User: The target is a BFN domain-containing protein from Granulicella.

Target sequence: MTAEDIEVLKESVDRVLAIELVAGEQFFAEIVMVVDEPPTPDVFVLRVLREPDGVFVATSNTGESFLLADISRVARIPGVDYSSE

Starting nanobody, numbered sequentially along its chain: QVKLEESGGGLVQAGGSLRLSCAASGSTFIFSRMGWFRQAPGKEREFVADIKKDGVSTYYADSVKGRFTIYRDNYKNTVYLQMNSLKPEDTAVYYCNAYDRRGLQYYWGQGTQVTVSS

Modelled complex:
Amino acid sequence: MTAEDIEVLKESVDRVLAIELVAGEQFFAEIVMVVDEPPTPDVFVLRVLREPDGVFVATSNTGESFLLADISRVARIPGVDYSSE
Amino acid sequence: QVKLEESGGGLVQAGGSLRLSCAASGSTFIFSRMGWFRQAPGKEREFVADIKKDGVSTYYADSVKGRFTIYRDNYKNTVYLQMNSLKPEDTAVYYCNAYDRRGLQYYWGQGTQVTVSS
């Protein structure tokens, strides 16, 4: 990931992002926690699906961890509010 | 400033139950997320459970689902972890965390030891 993508990830905790893995898989996920610290920078996420009405729904309440090194890019999703509260 | 303090850890027999608590002090706001991680000796930190400020959106690691239940009381600024059907594999230091989205900042507790004997 670029430094910009890492900042988008860190700013998007409690929000949904589009995620692309280095291995090529792409999906939507809610960002639960980002640990941008040695030795194993990682992110914990909950996979979601976009329903026809635009609402994101979790496919389960089980989360996944990814090393930041295993993510090639992240992107904000049009129509989602990423502002801080 | 903000401080998280865990309590409720201890020694328990397999199949037993414990309730962990984590109280936040030094804050006048409700955290957008609160949760629990754990770390056993020689192992990586592991996600356990997380709960959003609505008190109903909950998420669990697969290894604890159906056995552990996370709750929060926003009035007391406190998160709980009810741990049932404990296994020796649940032995770890349990860390509370809280996320303040306004400041984009995590806070961590110092940890509480849970030991499950067979």

Reply: Every structure and binding effect here is computed rather than measured.

User: In the first trial, would the p.Tyr59Thr variant bind less well than the starting nanobody?

Reply: No, it is predicted to bind far better. In CDR2, Tyr59 rests against target Leu46 and Asn61. Threonine keeps Leu46 and adds target Phe44, while binder Thr58 and Tyr60 gain contacts with Asn61. A smaller side chain may let this stretch settle more snugly. This becomes the parent, the design that receives further swaps.

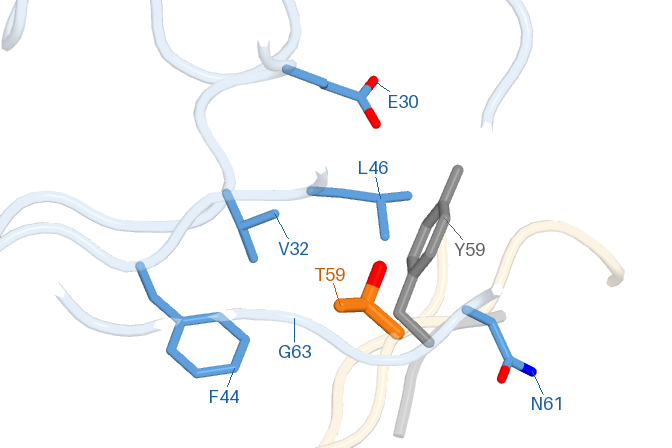
The p.Tyr59Thr swap, old side chain gray and new orange, with target residues including Phe44, Leu46 and Asn61 in blue. Throughout, dashed lines are the polar contacts of just the one model drawn; the description keeps to bonds found in a majority of the models.

User: How would binding shift if the parent took on p.Asp50Tyr?

Reply: It is predicted to weaken sharply. Either CDR2 residue only grazes target Val32, but binder Phe47 loses its packing there, and hydrogen bonds to target Thr40 and Asn61 disappear. The bulky ring may unsettle the surrounding fit. The parent stays.

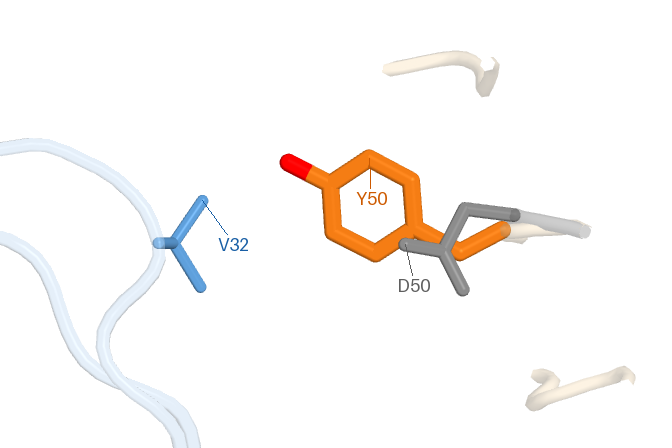
The p.Asp50Tyr swap near target Val32, with the old binder overlaid on the new pose.

User: How does p.Thr59Val affect the thermodynamic favourability of binding?

Reply: It goes up in the prediction. Valine keeps target Leu46, though it loses Phe44. It trades threonine's hydroxyl for a methyl, which probably suits this hydrophobic patch better. This is the new parent.

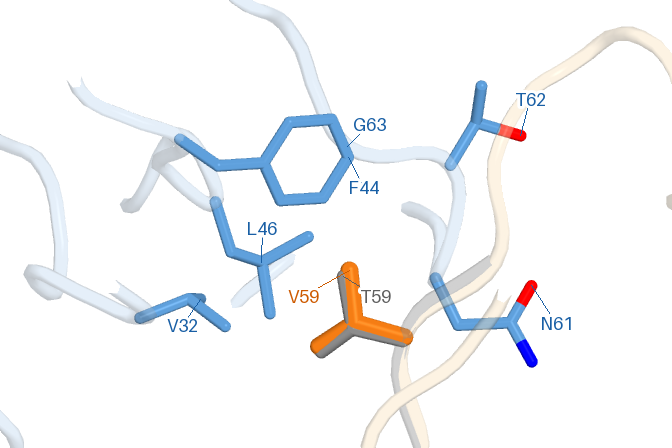
The p.Thr59Val swap beside target Val32, Phe44 and Leu46.

User: Would p.Thr58Ser bind less well than that parent?

Reply: No, about as well, by prediction. Thr58 in CDR2 hydrogen-bonds to target Asn61, whereas serine merely brushes it, so that bond seems dispensable. The swap is not kept.

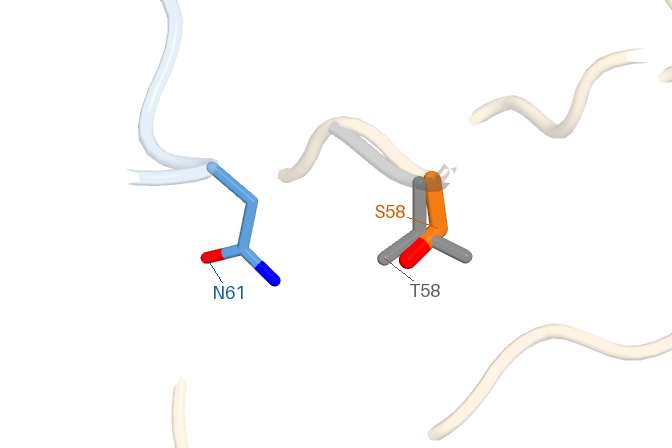
The p.Thr58Ser swap next to target Asn61.

User: How would binding shift with p.Tyr99Thr?

Reply: It is not expected to shift appreciably. Both residues at this CDR3 position lie against target Val13, suggesting that the contact needs no aromatic ring. The parent keeps tyrosine.

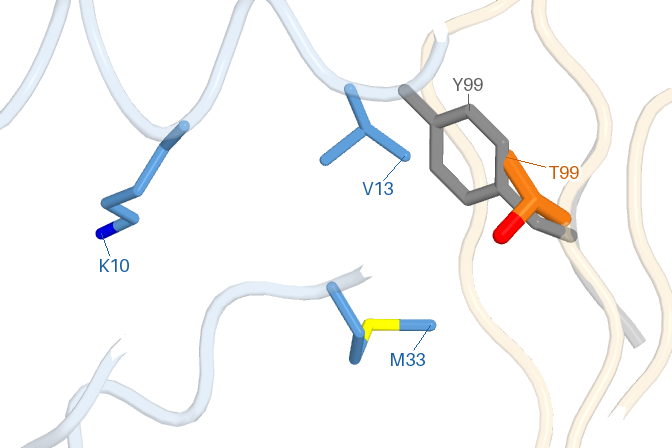
The p.Tyr99Thr swap with target Lys10, Val13 and Met33.

User: What happens to the favourability of binding with p.Asp50His + p.Tyr99Gln?

Reply: It is computed to fall steeply. His50 keeps target Val32 and adds Met33, while Gln99 leaves target Val13 for Met33 and a hydrogen bond to the Val32 backbone. Meanwhile, binder Arg101 loses hydrogen bonds to the backbone of target Glu11 and Val13. Those losses may outweigh the gains, but neither swap can be blamed alone. Both are dropped.

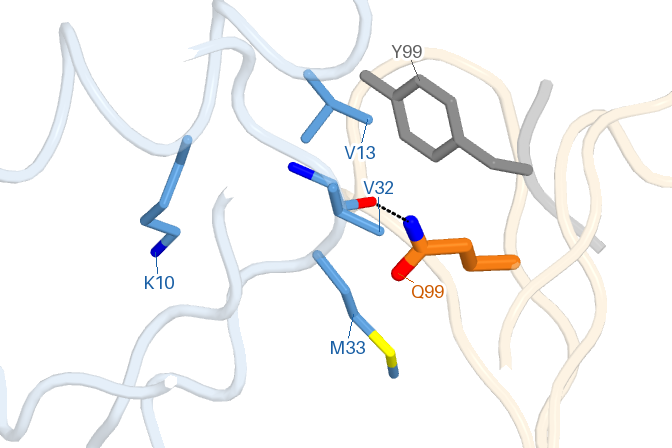
The p.Tyr99Gln swap among target Val13, Val32 and Met33.

User: Would p.Val59Gln + p.Asn97Val bind less well than the parent?

Reply: Yes, far less well in the model. Position 59 still meets target Leu46, and CDR3 position 97 still meets target Met33, but binder Thr58 and Tyr60 lose hydrogen bonds to target Asn61 and Gly63, respectively. The longer, polar glutamine might disturb its neighbours, though the two effects are not separated. Neither swap is kept.

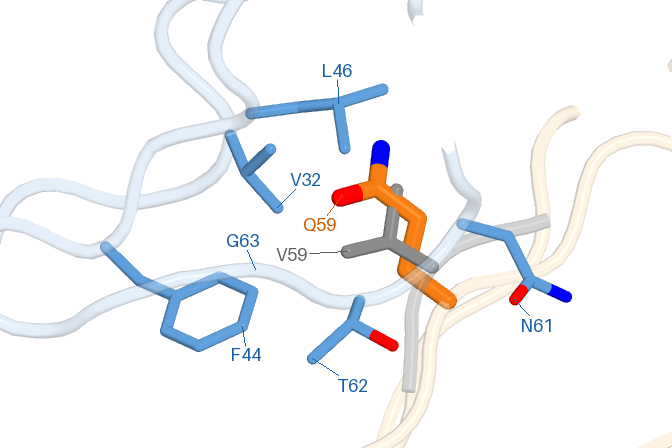
The p.Val59Gln swap near target Leu46, Asn61 and Gly63.

User: How would binding respond to p.Thr58Ala?

Reply: It is predicted to hold steady. Alanine has no hydroxyl to bond with target Asn61, although binder Tyr60 gains packing there. As with serine, losing the bond appears to cost little. The parent is unchanged.

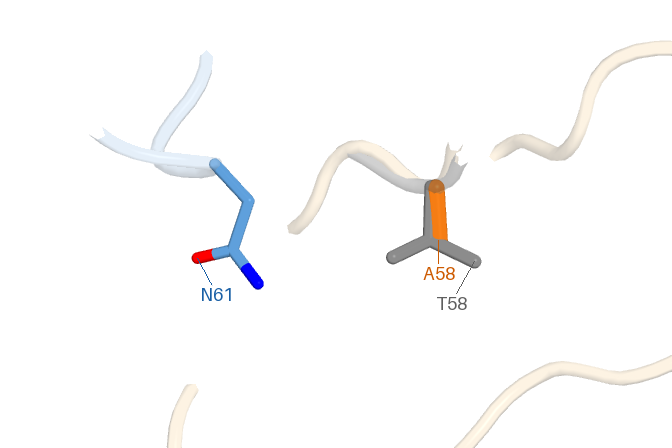
The p.Thr58Ala swap beside target Asn61.

User: How is the favourability of binding affected by p.Arg33Val?

Reply: It drops greatly in the prediction. Arg33 in CDR1 forms salt bridges with target Asp14 and Glu30 and lies against Asp14 and Val32. Valine retains only the Asp14 packing, and is probably a poor partner for two acids because it is short and uncharged. Arginine stays.

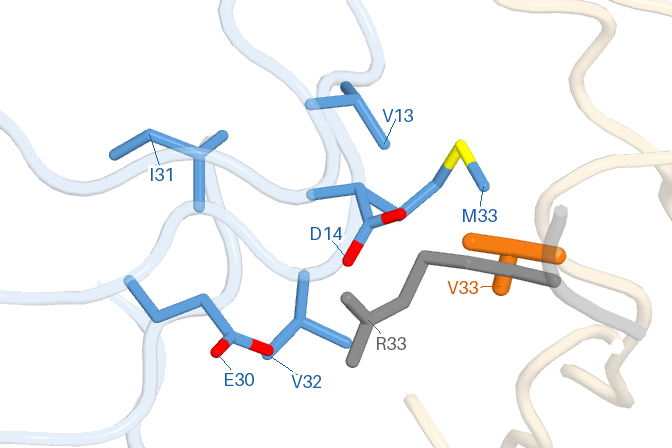
The p.Arg33Val swap facing target Asp14, Glu30 and Val32.

User: Would p.Thr58Ser + p.Val59Tyr bind less well?

Reply: Yes, predicted binding is much weaker. Ser58 gives up the hydrogen bond to target Asn61, while Tyr59 touches Asn61 as well as Leu46. Binder Phe47 also loses target Val32. Since the serine alone makes little difference, the large tyrosine is the likely cause. The parent stands.

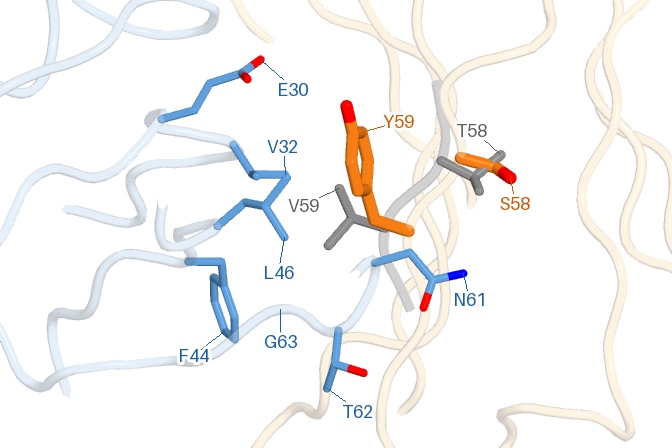
The p.Thr58Ser + p.Val59Tyr swaps with target Val32, Leu46 and Asn61.

User: How would binding shift if the binder took on p.Asp50Asn + p.Leu104Arg?

Reply: Little shift is predicted. Asn50 preserves the contact with target Val32. In CDR3, Leu104 leans on target Glu11; arginine adds a salt bridge there, packing against target Ser84 and a hydrogen bond to the target's Tyr82 backbone. These extra contacts bring the pair no clear advantage, and it is set aside.

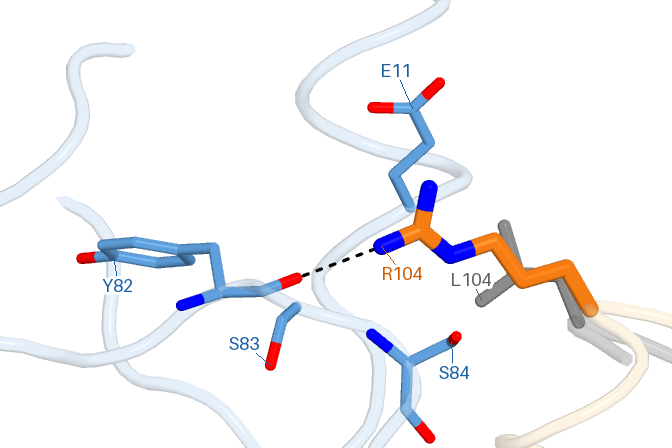
The p.Leu104Arg swap near target Glu11, Tyr82 and Ser84.

User: What does p.Ser32His + p.Tyr106Val do to the favourability of binding?

Reply: It is computed to rise. Ser32 in CDR1 hardly reaches target Asp14, whereas histidine hydrogen-bonds to the backbone of target Glu85. In CDR3, Val106 keeps target Met33 but gives up tyrosine's contact with target Val13 and its bond to the Val34 backbone. Either swap or both could supply the gain. Both enter the parent.

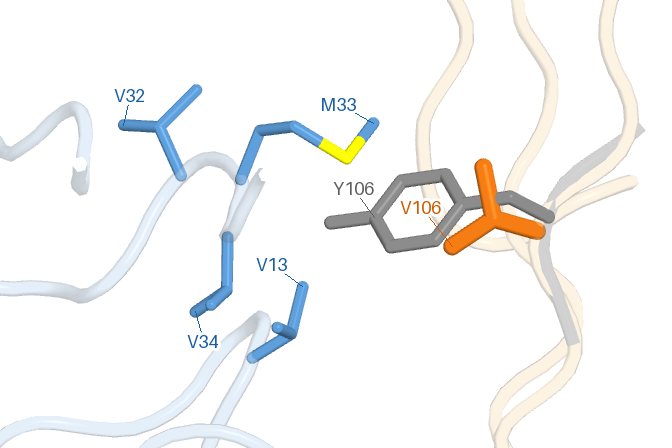
The p.Tyr106Val swap beside target Val13, Met33 and Val34.

User: Would p.Leu104Phe bind less well than this new parent?

Reply: No, it is expected to bind about as well. Phenylalanine keeps target Glu11 and also reaches Ser83 and Ser84. Those polar loop residues may offer a hydrophobic ring little reward. Leucine remains.

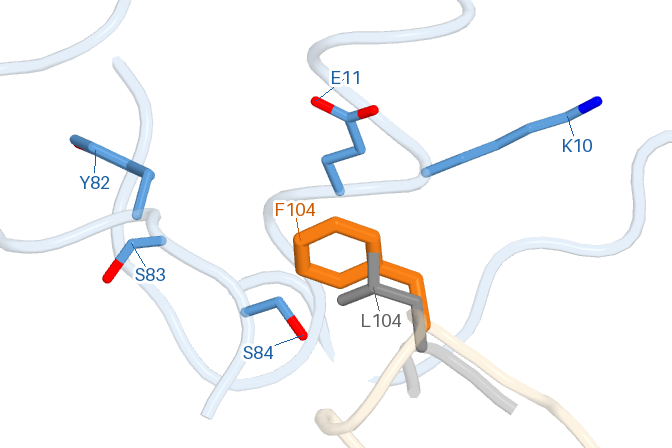
The p.Leu104Phe swap with target Glu11, Ser83 and Ser84.

User: How would binding change with p.Arg33Ile?

Reply: It is predicted to weaken greatly. Isoleucine touches target Asp14 but loses target Val32 and the salt bridges to Asp14 and Glu30. Hydrophobic bulk apparently cannot replace arginine's reach and charge, so the swap is dropped.

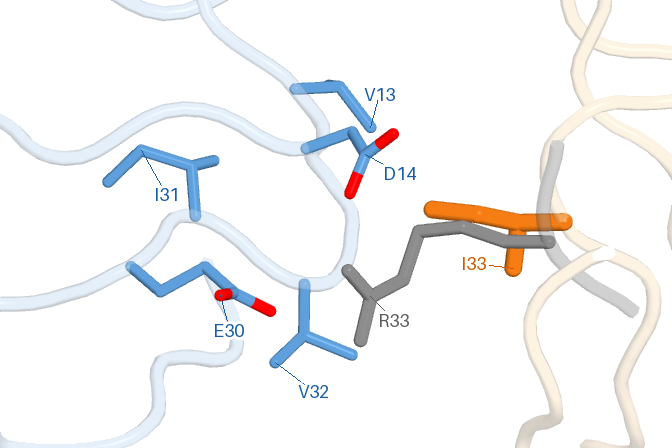
The p.Arg33Ile swap near target Asp14, Glu30 and Val32.

User: How is the favourability of binding affected by p.Arg33Lys?

Reply: It goes down in the model, though less severely. Lysine keeps the salt bridge to target Asp14 but misses Glu30, and trades packing against target Val32 for a hydrogen bond to its backbone. Arginine's broad, charged tip seems better at spanning both acids, and the parent keeps it.

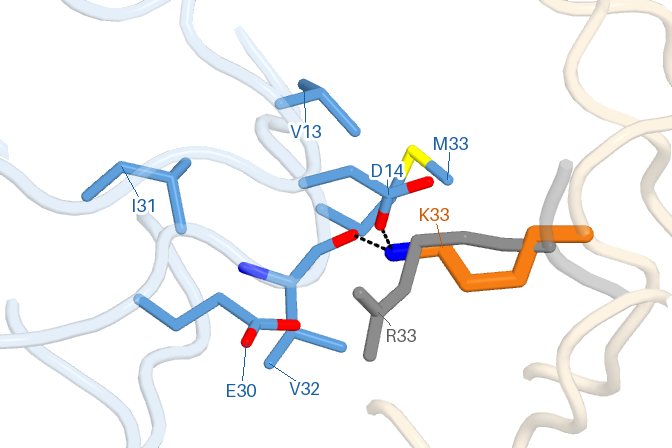
The p.Arg33Lys swap among target Asp14, Glu30 and Val32.

User: Would p.Val59Thr bind less well than the parent?

Reply: Yes, less well, by prediction. Both residues touch target Leu46, so the contacts alone do not explain it. The result agrees with the earlier opposite swap, suggesting that a hydroxyl is less welcome here than a methyl. Valine stays.

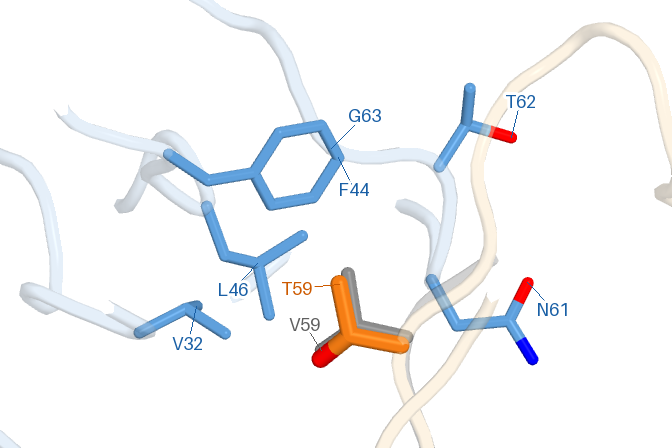
The p.Val59Thr swap beside target Phe44 and Leu46.

User: How would binding shift with p.Arg33Thr?

Reply: A large weakening is predicted. Threonine scarcely reaches target Asp14 and loses arginine's salt bridges and its packing against target Val32. Binder Lys52 picks up a bridge to Asp14, apparently too little compensation. The parent is retained.

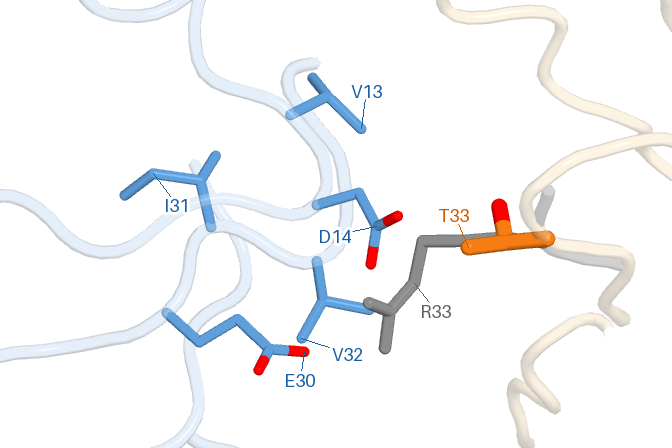
The p.Arg33Thr swap facing target Asp14, Glu30 and Val32.

User: How does p.Asn97His affect the favourability of binding?

Reply: It is essentially unaffected in the prediction. Histidine rests on target Met33 as asparagine does. Binder Trp108 gains contact with that methionine while binder Phe37 and Val106 lose it, perhaps an even exchange. Asparagine remains.

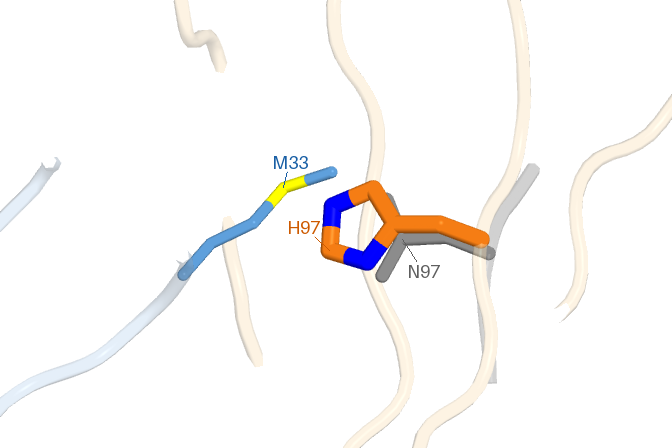
The p.Asn97His swap against target Met33.

User: Would p.Arg33Val, now made alongside His32 and Val106, bind less well than the parent?

Reply: Yes, predicted binding is again far weaker. Valine keeps only packing against target Asp14, and a new bridge from binder Lys52 to that acid does not appear to replace arginine's. The swap is dropped.

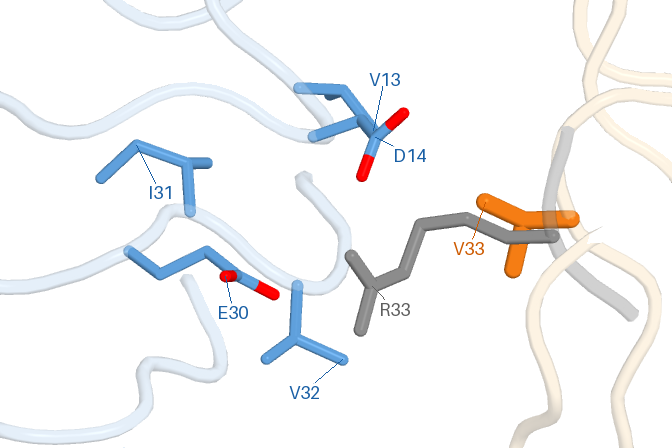
The p.Arg33Val swap with target Asp14, Glu30 and Val32.

User: Which design is best overall, and what does this target want from a binder?

Reply: The best carries p.Ser32His + p.Tyr59Val + p.Tyr106Val and is predicted to bind far better than the start, with a confidently modelled interface.

Final sequence: QVKLEESGGGLVQAGGSLRLSCAASGSTFIFHRMGWFRQAPGKEREFVADIKKDGVSTVYADSVKGRFTIYRDNYKNTVYLQMNSLKPEDTAVYYCNAYDRRGLQVYWGQGTQVTVSS

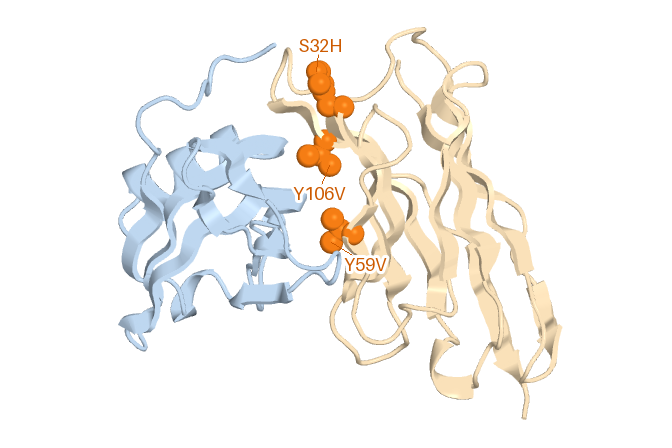
The whole final complex, target pale blue and binder pale orange, with side chains that differ from the start as orange spheres.

The predictions favour arginine at binder position 33, spanning target Asp14 and Glu30, and a compact hydrophobic residue at 59, ideally valine among those tried, against target Leu46. They also favour His32 and Val106 as a pair. Around these, binder Phe37, Phe47, Asn97 and Val106 cover the hydrophobic surface of target Val32, Met33 and Phe44, while binder Tyr60 and Arg101 bond to the target's backbone, though neither those two nor the phenylalanines are tested by swaps.

Binder positions 58, 97, 99 and 104 tolerate some substitutions without predicted gain, even when contacts are added. The predictions argue against replacing Arg33, even with lysine, and against tyrosine at 50 or 59, where small side chains appear to fit best.